# Mutating a nanobody against a bacterial UPF0758 domain

The surface this nanobody covered was mostly helical: a stretch of lysines and glutamates, an adjacent leucine and alanine, and a short loop just beyond. It belongs to a bacterial UPF0758 domain-containing protein. Every structure and outcome here came from computational prediction, and none was measured in a lab.

Target sequence: MEKKNNHQSKRDSVTQPWHHPGGKLRETGAESLTDVELLSILISSGIKGKSAEKIAEEILAKFGSFKGIANQPLQKFLQIKGIGDVKIIRIAAAFEIARRIVGQVLKEYEK

Starting nanobody: QVQLVESGGGLVQPGRSLRLSCAASGYDISNYAAAWYRQAPGKQRELVASITSYGSAFYADSVKGRFTISRDNGKNTVYLQMNSLKPEDTAVYYCNVNVREYWGQGTQVTVSS

Structure prediction before any mutation:
């Protein structure tokens, strides 16, 4: 069964499991992803013995939410095995983009 | 239909222990992180403890050394062992699975003389 309207997309087809969250995003849309899957795309790659999804899971388990992640100094992320400067810079940039978007939306509602 | 049912709450004296359980149905928790949150009256819900699908656990500073989160994937259940309870631990405790996605209805823990 597939859905194609106003699509937050689905992986409703049992015959088309994607291998990774990037494929899921392309086929079913970003709204279909869990927070772990979404963060794993930013992390991009894992290390030997620890996938990007496991790294993302550990970050989200430690800090509780995207809001919890956004409030953390970068040094706290470097303590997680498998995350280095490149991954942490990507995360920081994405959250700064989000902060700016929220600020712009709030200013529009001030008129 | 996914349901998470918390149990094990109650009224206890300071210094005593309680064990909370969160039994999941309609959803296999084996591959997902689980957590316990709590909310005291007039306060925001806060993360108490979490555990990844592969067994790594994290704790809020206020409960480290006193609380232990664990999971039994064979029973599809998450636990919170709460030792040396204090009045400030009084709250409704909520089970969460898959990082904020599924929530239980909560179980009241009251620590009072």
């Amino acid at each position: 069964m597939e859905k194609k309207n106003n699509h937050q997309s689905k992986r409703d087809s049992v015959t088309q499991p994607w291998h990774h969250p990037g494929g899921k995003l392309r086929e079913t849309g970003a709204e279909s992803l869990t927070d772990v899957e979404l963060l794993s795309i930013l992390i991009s790659s894992g290390i030997k013995g620890k996938s990007a999804e496991k790294i993302a899971e550990e970050i989200l388990a430690k800090f509780g939410s995207f809001k919890g992640i956004a409030n953390q100094p970068l040094q706290k992320f470097l303590q997680i095995k498998g995350i280095g400067d490149v991954k942490i810079i990507r995360i920081a940039a994405a959250f700064e983009i989000a902060r700016r978007i929220v600020g712009q939306v709030l200013k529009e509602y001030e008129k | 239909q996914v349901q998470l049912v918390e149990s094990g709450g109650g009224l206890v004296q300071p210094g005593r222990s309680l064990r909370l359980s969160c039994a999941a149905s309609g959803y296999d928790i084996s591959n997902y992180a689980a957590a316990w949150y709590r909310q005291a009256p007039g306060k925001q819900r806060e993360l108490v403890a979490s555990i990844t699908s592969y067994g790594s656990a994290f704790y809020a500073d206020s409960v480290k050394g006193r609380f232990t989160i664990s999971r039994d994937n064979g029973k599809n259940t998450v636990y919170l062992q709460m030792n040396s309870l204090k009045p400030e631990d009084t709250a409704v405790y909520y089970c969460n699975v898959n990082v904020r996605e599924y929530w239980g209805q909560g179980t009241q823990v009251t620590v009072s003389s």

Numbering is sequential along each chain, with no antibody scheme applied. At the start, the binder's CDR1 and CDR2 lay along the target helix from K54 to K62. CDR3 reached target L60 and S65, and framework residue Y37 hydrogen-bonded to the backbone of target G64. All mutations were in the binder, and each variant was built on and compared with the running best.

1. R100→Q changed a CDR3 arginine that rested against target S65. Predicted binding was improved, and the variant became the running best. Glutamine kept that contact and added a hydrogen bond to the backbone of target G64, probably because its shorter, neutral side chain fitted the loop well.

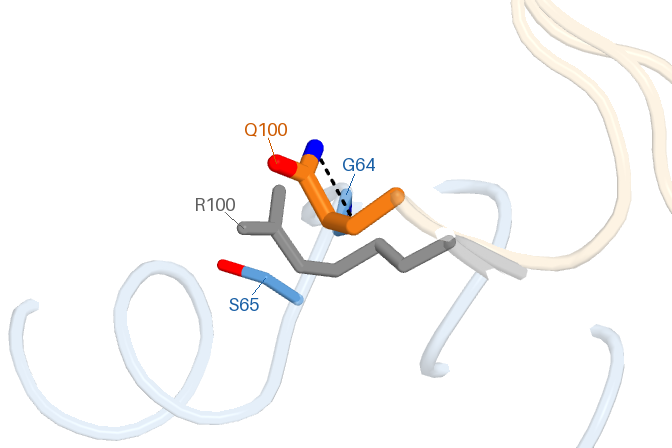
R100→Q beside target G64 and S65, with the old side chain gray, the new one orange and target residues blue. In every panel, a dashed line is a polar contact in that particular model; a bond that most other predictions lack is treated as absent in the text.

2. A33→Y + Y54→H + Q100→Y touched all three CDRs. A33 had packed against target E57, Y54 had met K54 and E58, and Q100 had held the loop. The combination was predicted to be very harmful. No reliable binding arrangement emerged, so the responsible mutation could not be identified.

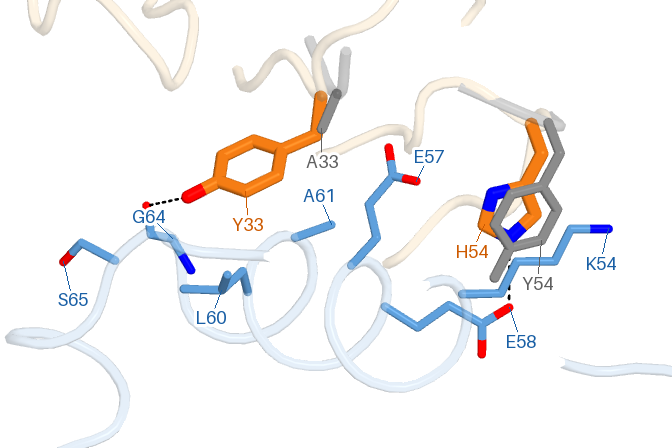
Y54→H and A33→Y, with target residues including K54, E57, E58 and A61.

3. S50→N + S53→G + F58→W altered CDR2. The serines had hydrogen-bonded to the target's A61 backbone and E57, respectively, while F58 lay across target E58, A61 and K62. Predicted binding was sharply reduced, and the nanobody could not be placed with confidence. Disturbing both serines may have contributed.

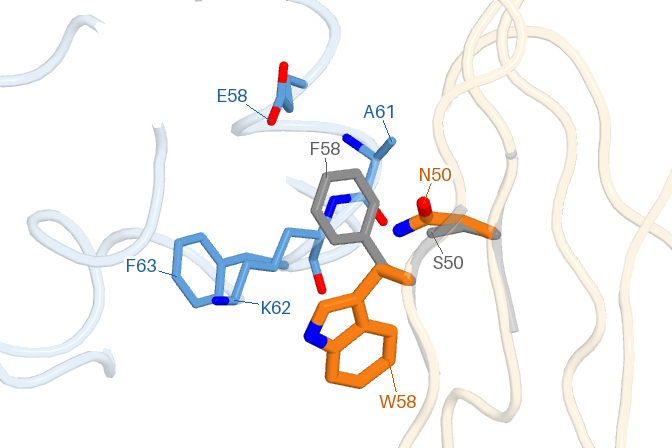
F58→W and S50→N overlaid on the earlier pose, near target E58, A61 and K62.

4. S50→V alone replaced the serine bonded to the backbone of target A61. It was predicted to impair binding severely, leaving no dependable pose. Valine is only a little larger but has no hydroxyl, which suggests that the hydrogen bond mattered.

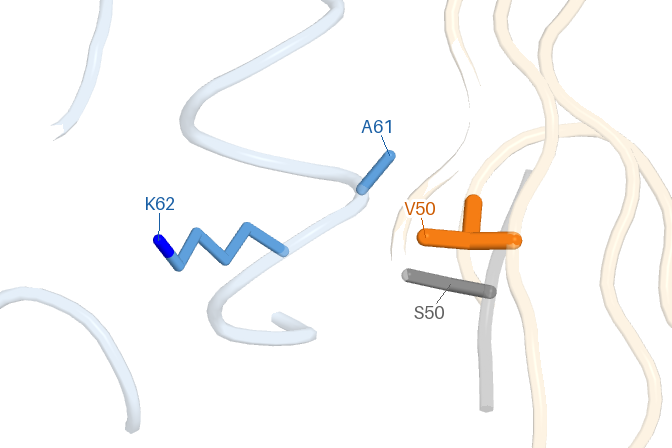
S50→V next to target A61 and K62.

5. S50→D put an acid at the same contact with target A61. This too was predicted to be very harmful, and the complex became uncertain. Charged aspartate cannot donate a hydrogen bond, so it would probably make a poor partner for a backbone carbonyl.

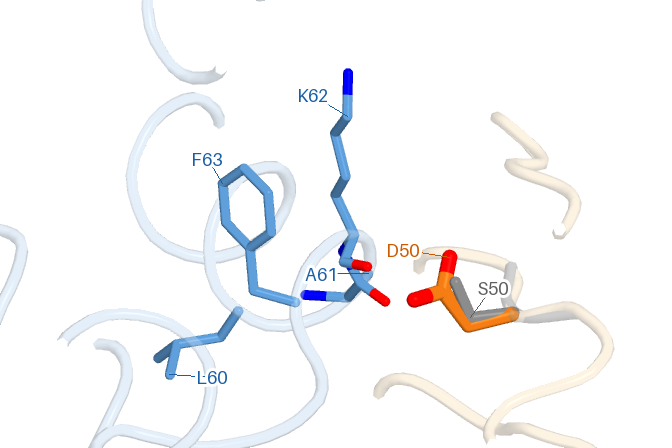
S50→D superimposed on the earlier pose, beside target L60 through F63.

6. Y32→V + S53→K + Y54→F changed a tyrosine that grazed target E57, the serine bonded to E57, and the tyrosine spanning K54 and E58. Predicted binding was reduced. V32 made no lasting contact. K53 kept only its backbone hydrogen bond and some packing with E57, while F54 still lay against target K54 but lost the bond to E58. New contacts from binder L47 to F63 and S56 to E58 apparently did not compensate.

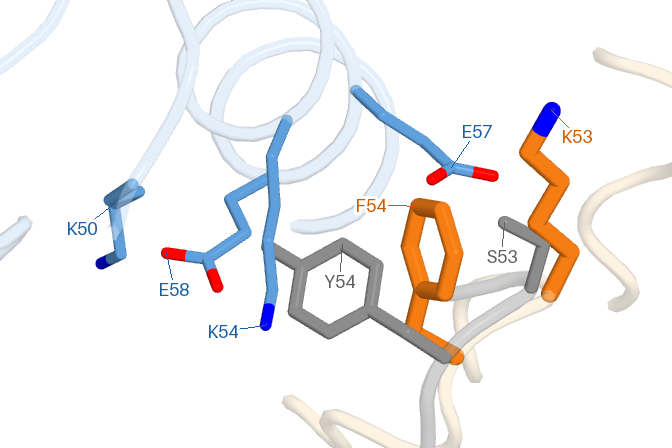
Y54→F and S53→K among target K50, K54, E57 and E58.

7. Y32→V + S53→F + F58→Y revisited the two positions by target E57 and added a hydroxyl to the ring covering E58, A61 and K62. The set was predicted to impair binding greatly. With no trustworthy pose, the cause stayed unclear, although phenylalanine could not have made serine's side-chain bond.

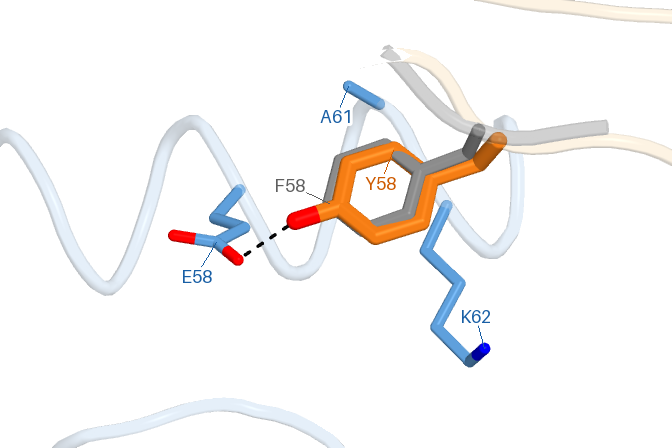
F58→Y by target E58, A61 and K62.

8. Y32→F + S50→G + F58→I changed the light contact with target E57, the hydrogen bond to A61 and the neighboring aromatic contact. Predicted binding was greatly reduced, with no settled placement. Removing both a hydroxyl and a broad ring may have left little to grip A61.

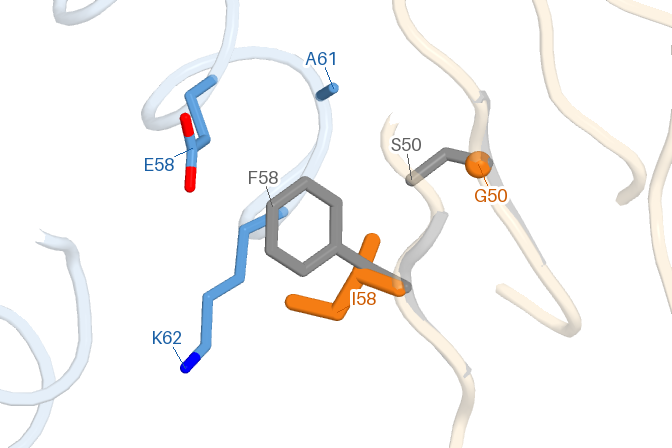
F58→I and S50→G laid onto the earlier pose, with target E58, A61 and K62.

9. S50→M + Y54→D + V99→N replaced the partners of target A61, of K54 and E58, and of L60, respectively. The result was predicted to be very harmful, and no convincing complex formed. Asparagine is an unlikely partner for leucine, but losing S50 could have been enough.

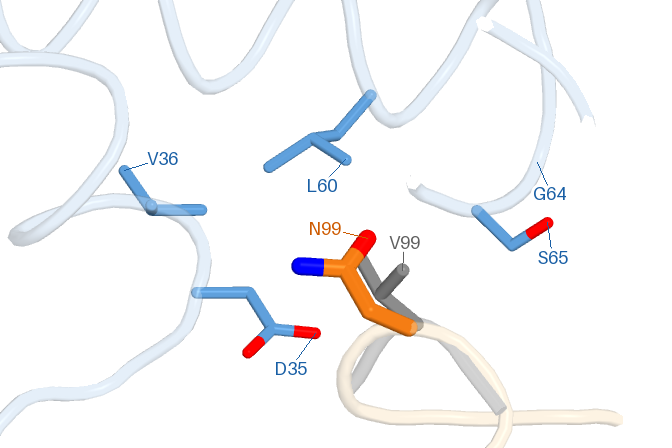
V99→N overlaid on the earlier pose, near target D35, V36 and L60.

10. T52→R + Y54→M + F58→Q changed three CDR2 residues along the helix, including a threonine tucked against target E57 and E58. Predicted binding was heavily reduced, and the pose was unreliable. Arginine's charge might suit those glutamates, but its bulk or the loss of two rings may have counted for more.

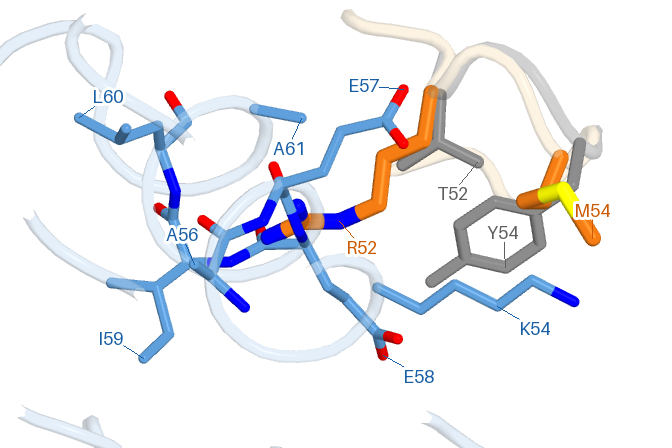
Y54→M and T52→R superimposed on the earlier pose, along target K54 through A61.

11. Y32→K + S56→K replaced the CDR1 tyrosine at the edge of target E57 and a CDR2 serine with no steady contact. The pair was predicted to be helpful and became the running best. K56 packed against target E58 and formed a salt bridge with it, K32 only brushed E57, and binder S53 gained a hydrogen bond to target K54. The salt bridge seemed the likeliest benefit, though the mutations arrived together.

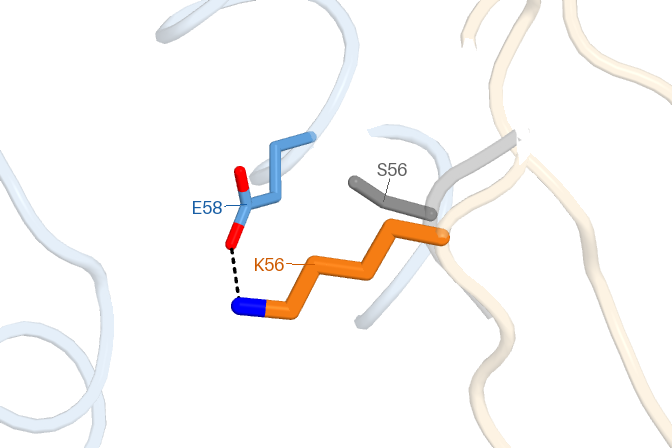
S56→K beside target E58.

12. S53→H + F58→I exchanged the serine now bonded to target K54 and E57, and the ring over E58, A61 and K62. They were predicted to impair binding drastically. No pose was credible, so crowding by histidine and poorer coverage by isoleucine both remained possible explanations.

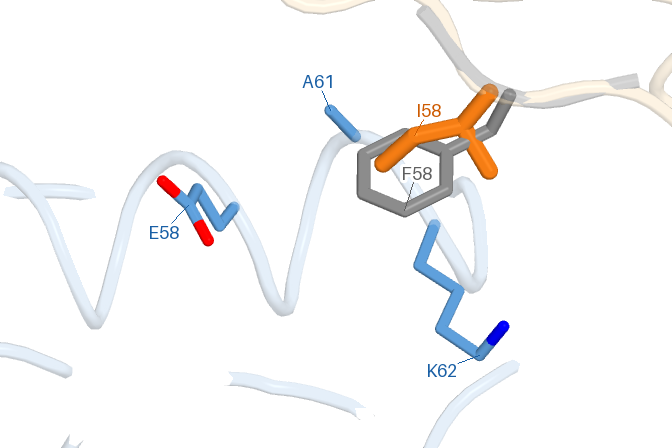
F58→I near target E58, A61 and K62.

13. K56→Y swapped out the lysine paired with target E58. Predicted binding was reduced. Tyrosine hardly reached the glutamate, and this single mutation supported the idea that the salt bridge was useful.

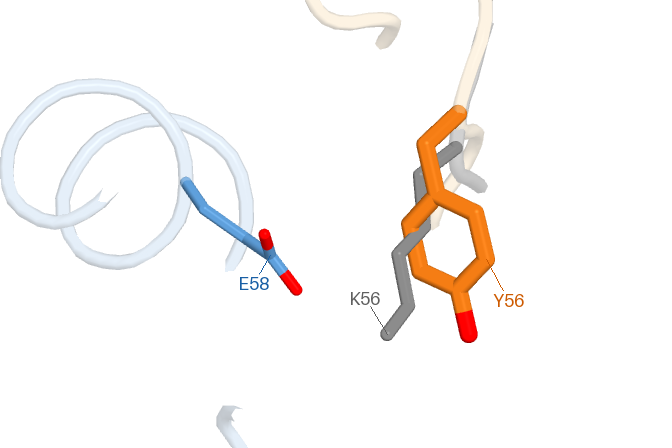
K56→Y next to target E58.

14. N31→Y + F58→W changed a CDR1 residue without steady contacts and enlarged the ring on target E58, A61 and K62. The pair was predicted to be harmful. Y31 found no partner, while tryptophan kept the old contacts and also reached target I80. Binder S53 lost its bond to target K54, perhaps because CDR2 shifted.

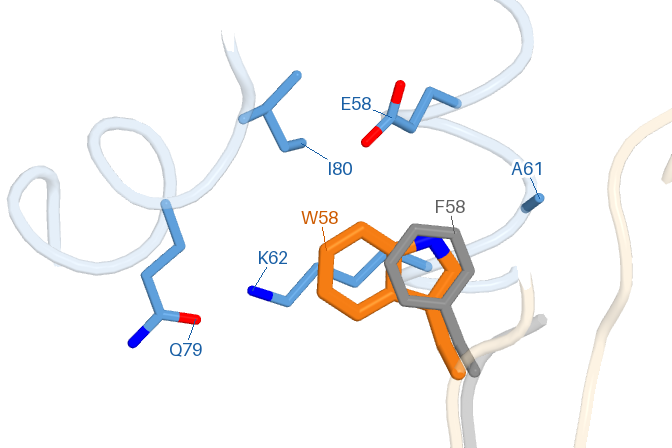
F58→W with target E58, A61, K62, Q79 and I80.

15. Y54→H + Q100→N shortened the residue meeting target K54 and E58 and the one meeting G64 and S65. This was predicted to impair binding. Histidine only skimmed the helix, and asparagine kept the G64 bond but lost S65. Shorter reach probably outweighed a regained backbone hydrogen bond from binder A33 to E57.

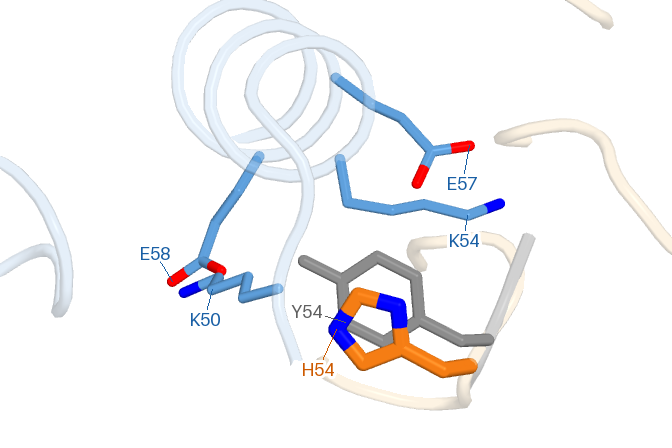
Y54→H among target K50, K54, E57 and E58.

16. N31→Q + S50→F + F58→I altered one residue without a steady partner and two that touched target A61. Predicted binding was severely reduced, and the nanobody's position became uncertain. That fitted the earlier results for S50, without isolating it.

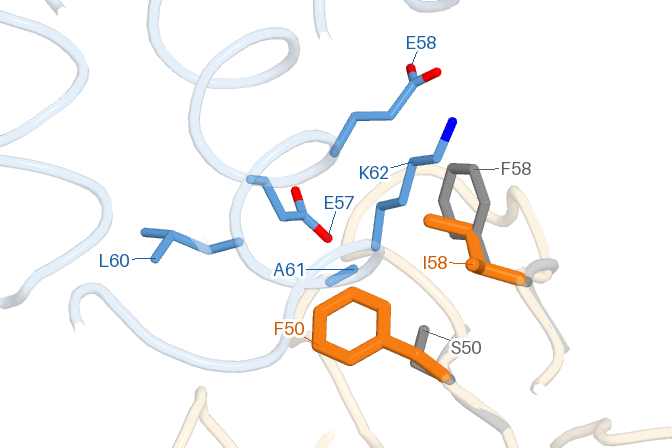
F58→I and S50→F laid onto the earlier pose, near target E57, E58, A61 and K62.

17. A33→I + Y54→E + E101→K changed the alanine on target E57, the tyrosine on K54 and E58, and a CDR3 glutamate with no stable contact. The trio was predicted to improve binding and became the running best. Isoleucine spread across target E57, L60 and A61, E54 formed a salt bridge with target K54, and K101 stayed unengaged. Binder V99 also reached D35. Fuller nonpolar packing and charge pairing plausibly outweighed the lost hydrogen bonds from binder positions 53, 54 and 100 to target K54, E58 and G64, respectively.

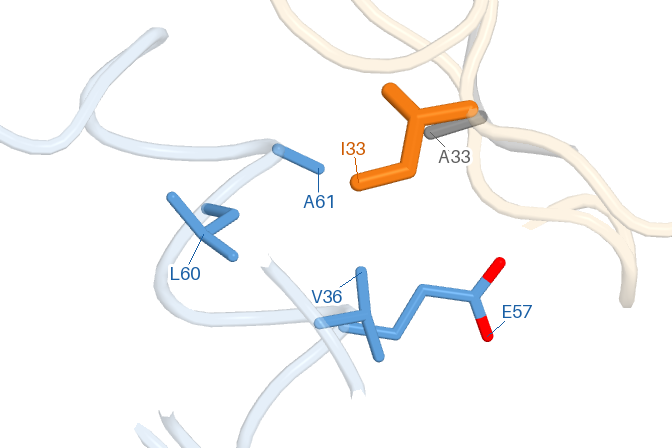
A33→I with the old binder laid onto the new pose, beside target V36, E57, L60 and A61.

18. S50→R + V99→T replaced the serine on target A61 and the valine against D35 and L60. The variant was predicted to be harmful. Unlike earlier replacements for S50, arginine came with a defined pose, bonding to the backbones of target A61 and K62. Threonine bonded to D35 and still touched L60. However, binder Y37 lost its G64 bond and T52 left E58, suggesting that the new bonds came at the expense of the surrounding fit.

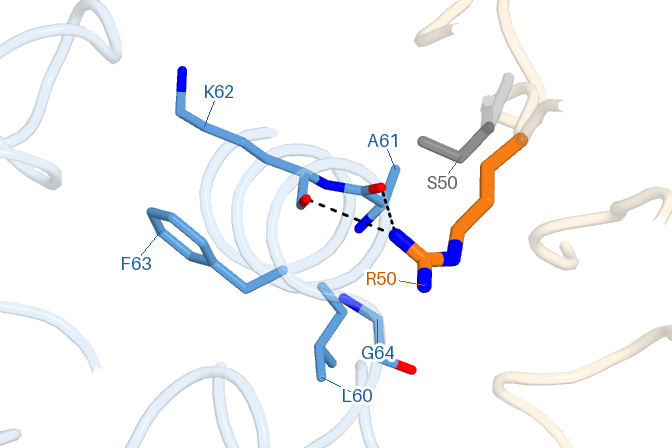
S50→R beside target L60 through G64.

19. I33→M + K56→H + Q100→Y changed the packing on target E57, L60 and A61, the salt bridge to E58, and the contact with S65. Predicted binding was greatly reduced. Methionine traded E57 for G64, histidine offered E58 only a hydrogen bond, and tyrosine stayed on S65, while binder L47 gained contact with G64. Losing the salt bridge probably hurt, but these contacts did not fully explain so large a drop.

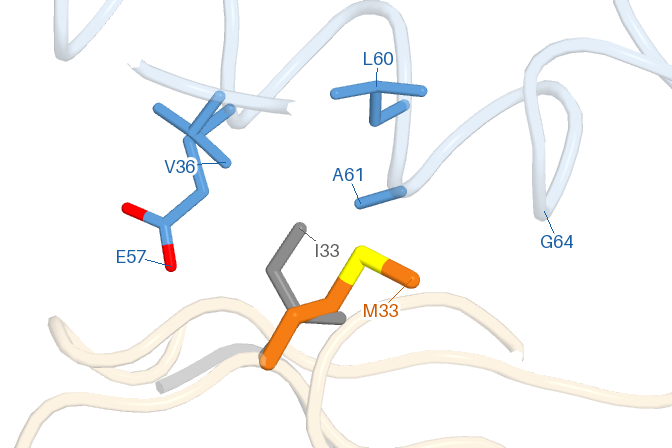
I33→M with target V36, E57, L60, A61 and G64.

The overall best was variant 17, carrying Y32→K + A33→I + Y54→E + S56→K + R100→Q + E101→K. Its interface was modelled with confidence, and its predicted binding was much improved over the start.

Final nanobody: QVQLVESGGGLVQPGRSLRLSCAASGYDISNKIAAWYRQAPGKQRELVASITSEGKAFYADSVKGRFTISRDNGKNTVYLQMNSLKPEDTAVYYCNVNVQKYWGQGTQVTVSS

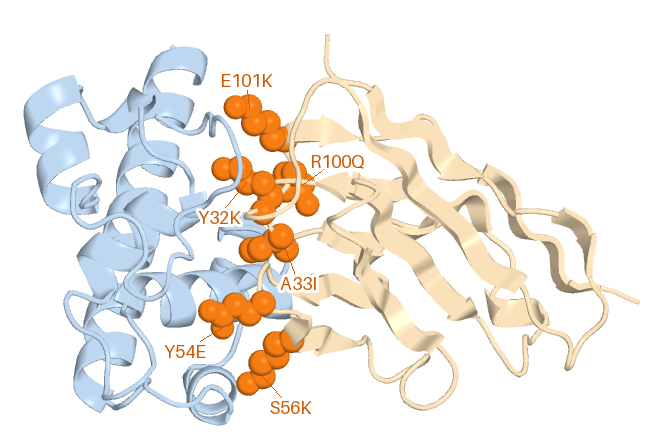
The final complex, with the target pale blue, the binder pale orange and side chains that differ from the start as orange spheres.

Against this target, the predictions favored a binder that followed the helix closely. Compact nonpolar residues at binder positions 33 and 99 covered target L60, with phenylalanine at 58 lying across E58, A61 and K62. Serines at 50 and 53 bonded to the target's A61 backbone and E57, with T52 packed alongside. Charges were best matched locally, with binder E54 facing target K54 and binder K56 facing target E58. At the loop, binder Y37 bonded to G64 and glutamine at 100 rested on S65.

The predictions argued most clearly against replacing S50 or giving up the lysine at 56. Every variant that changed S53 or F58 also fared worse, although those mutations always came with others. Extra contacts from bulkier side chains were not enough when existing ones were lost.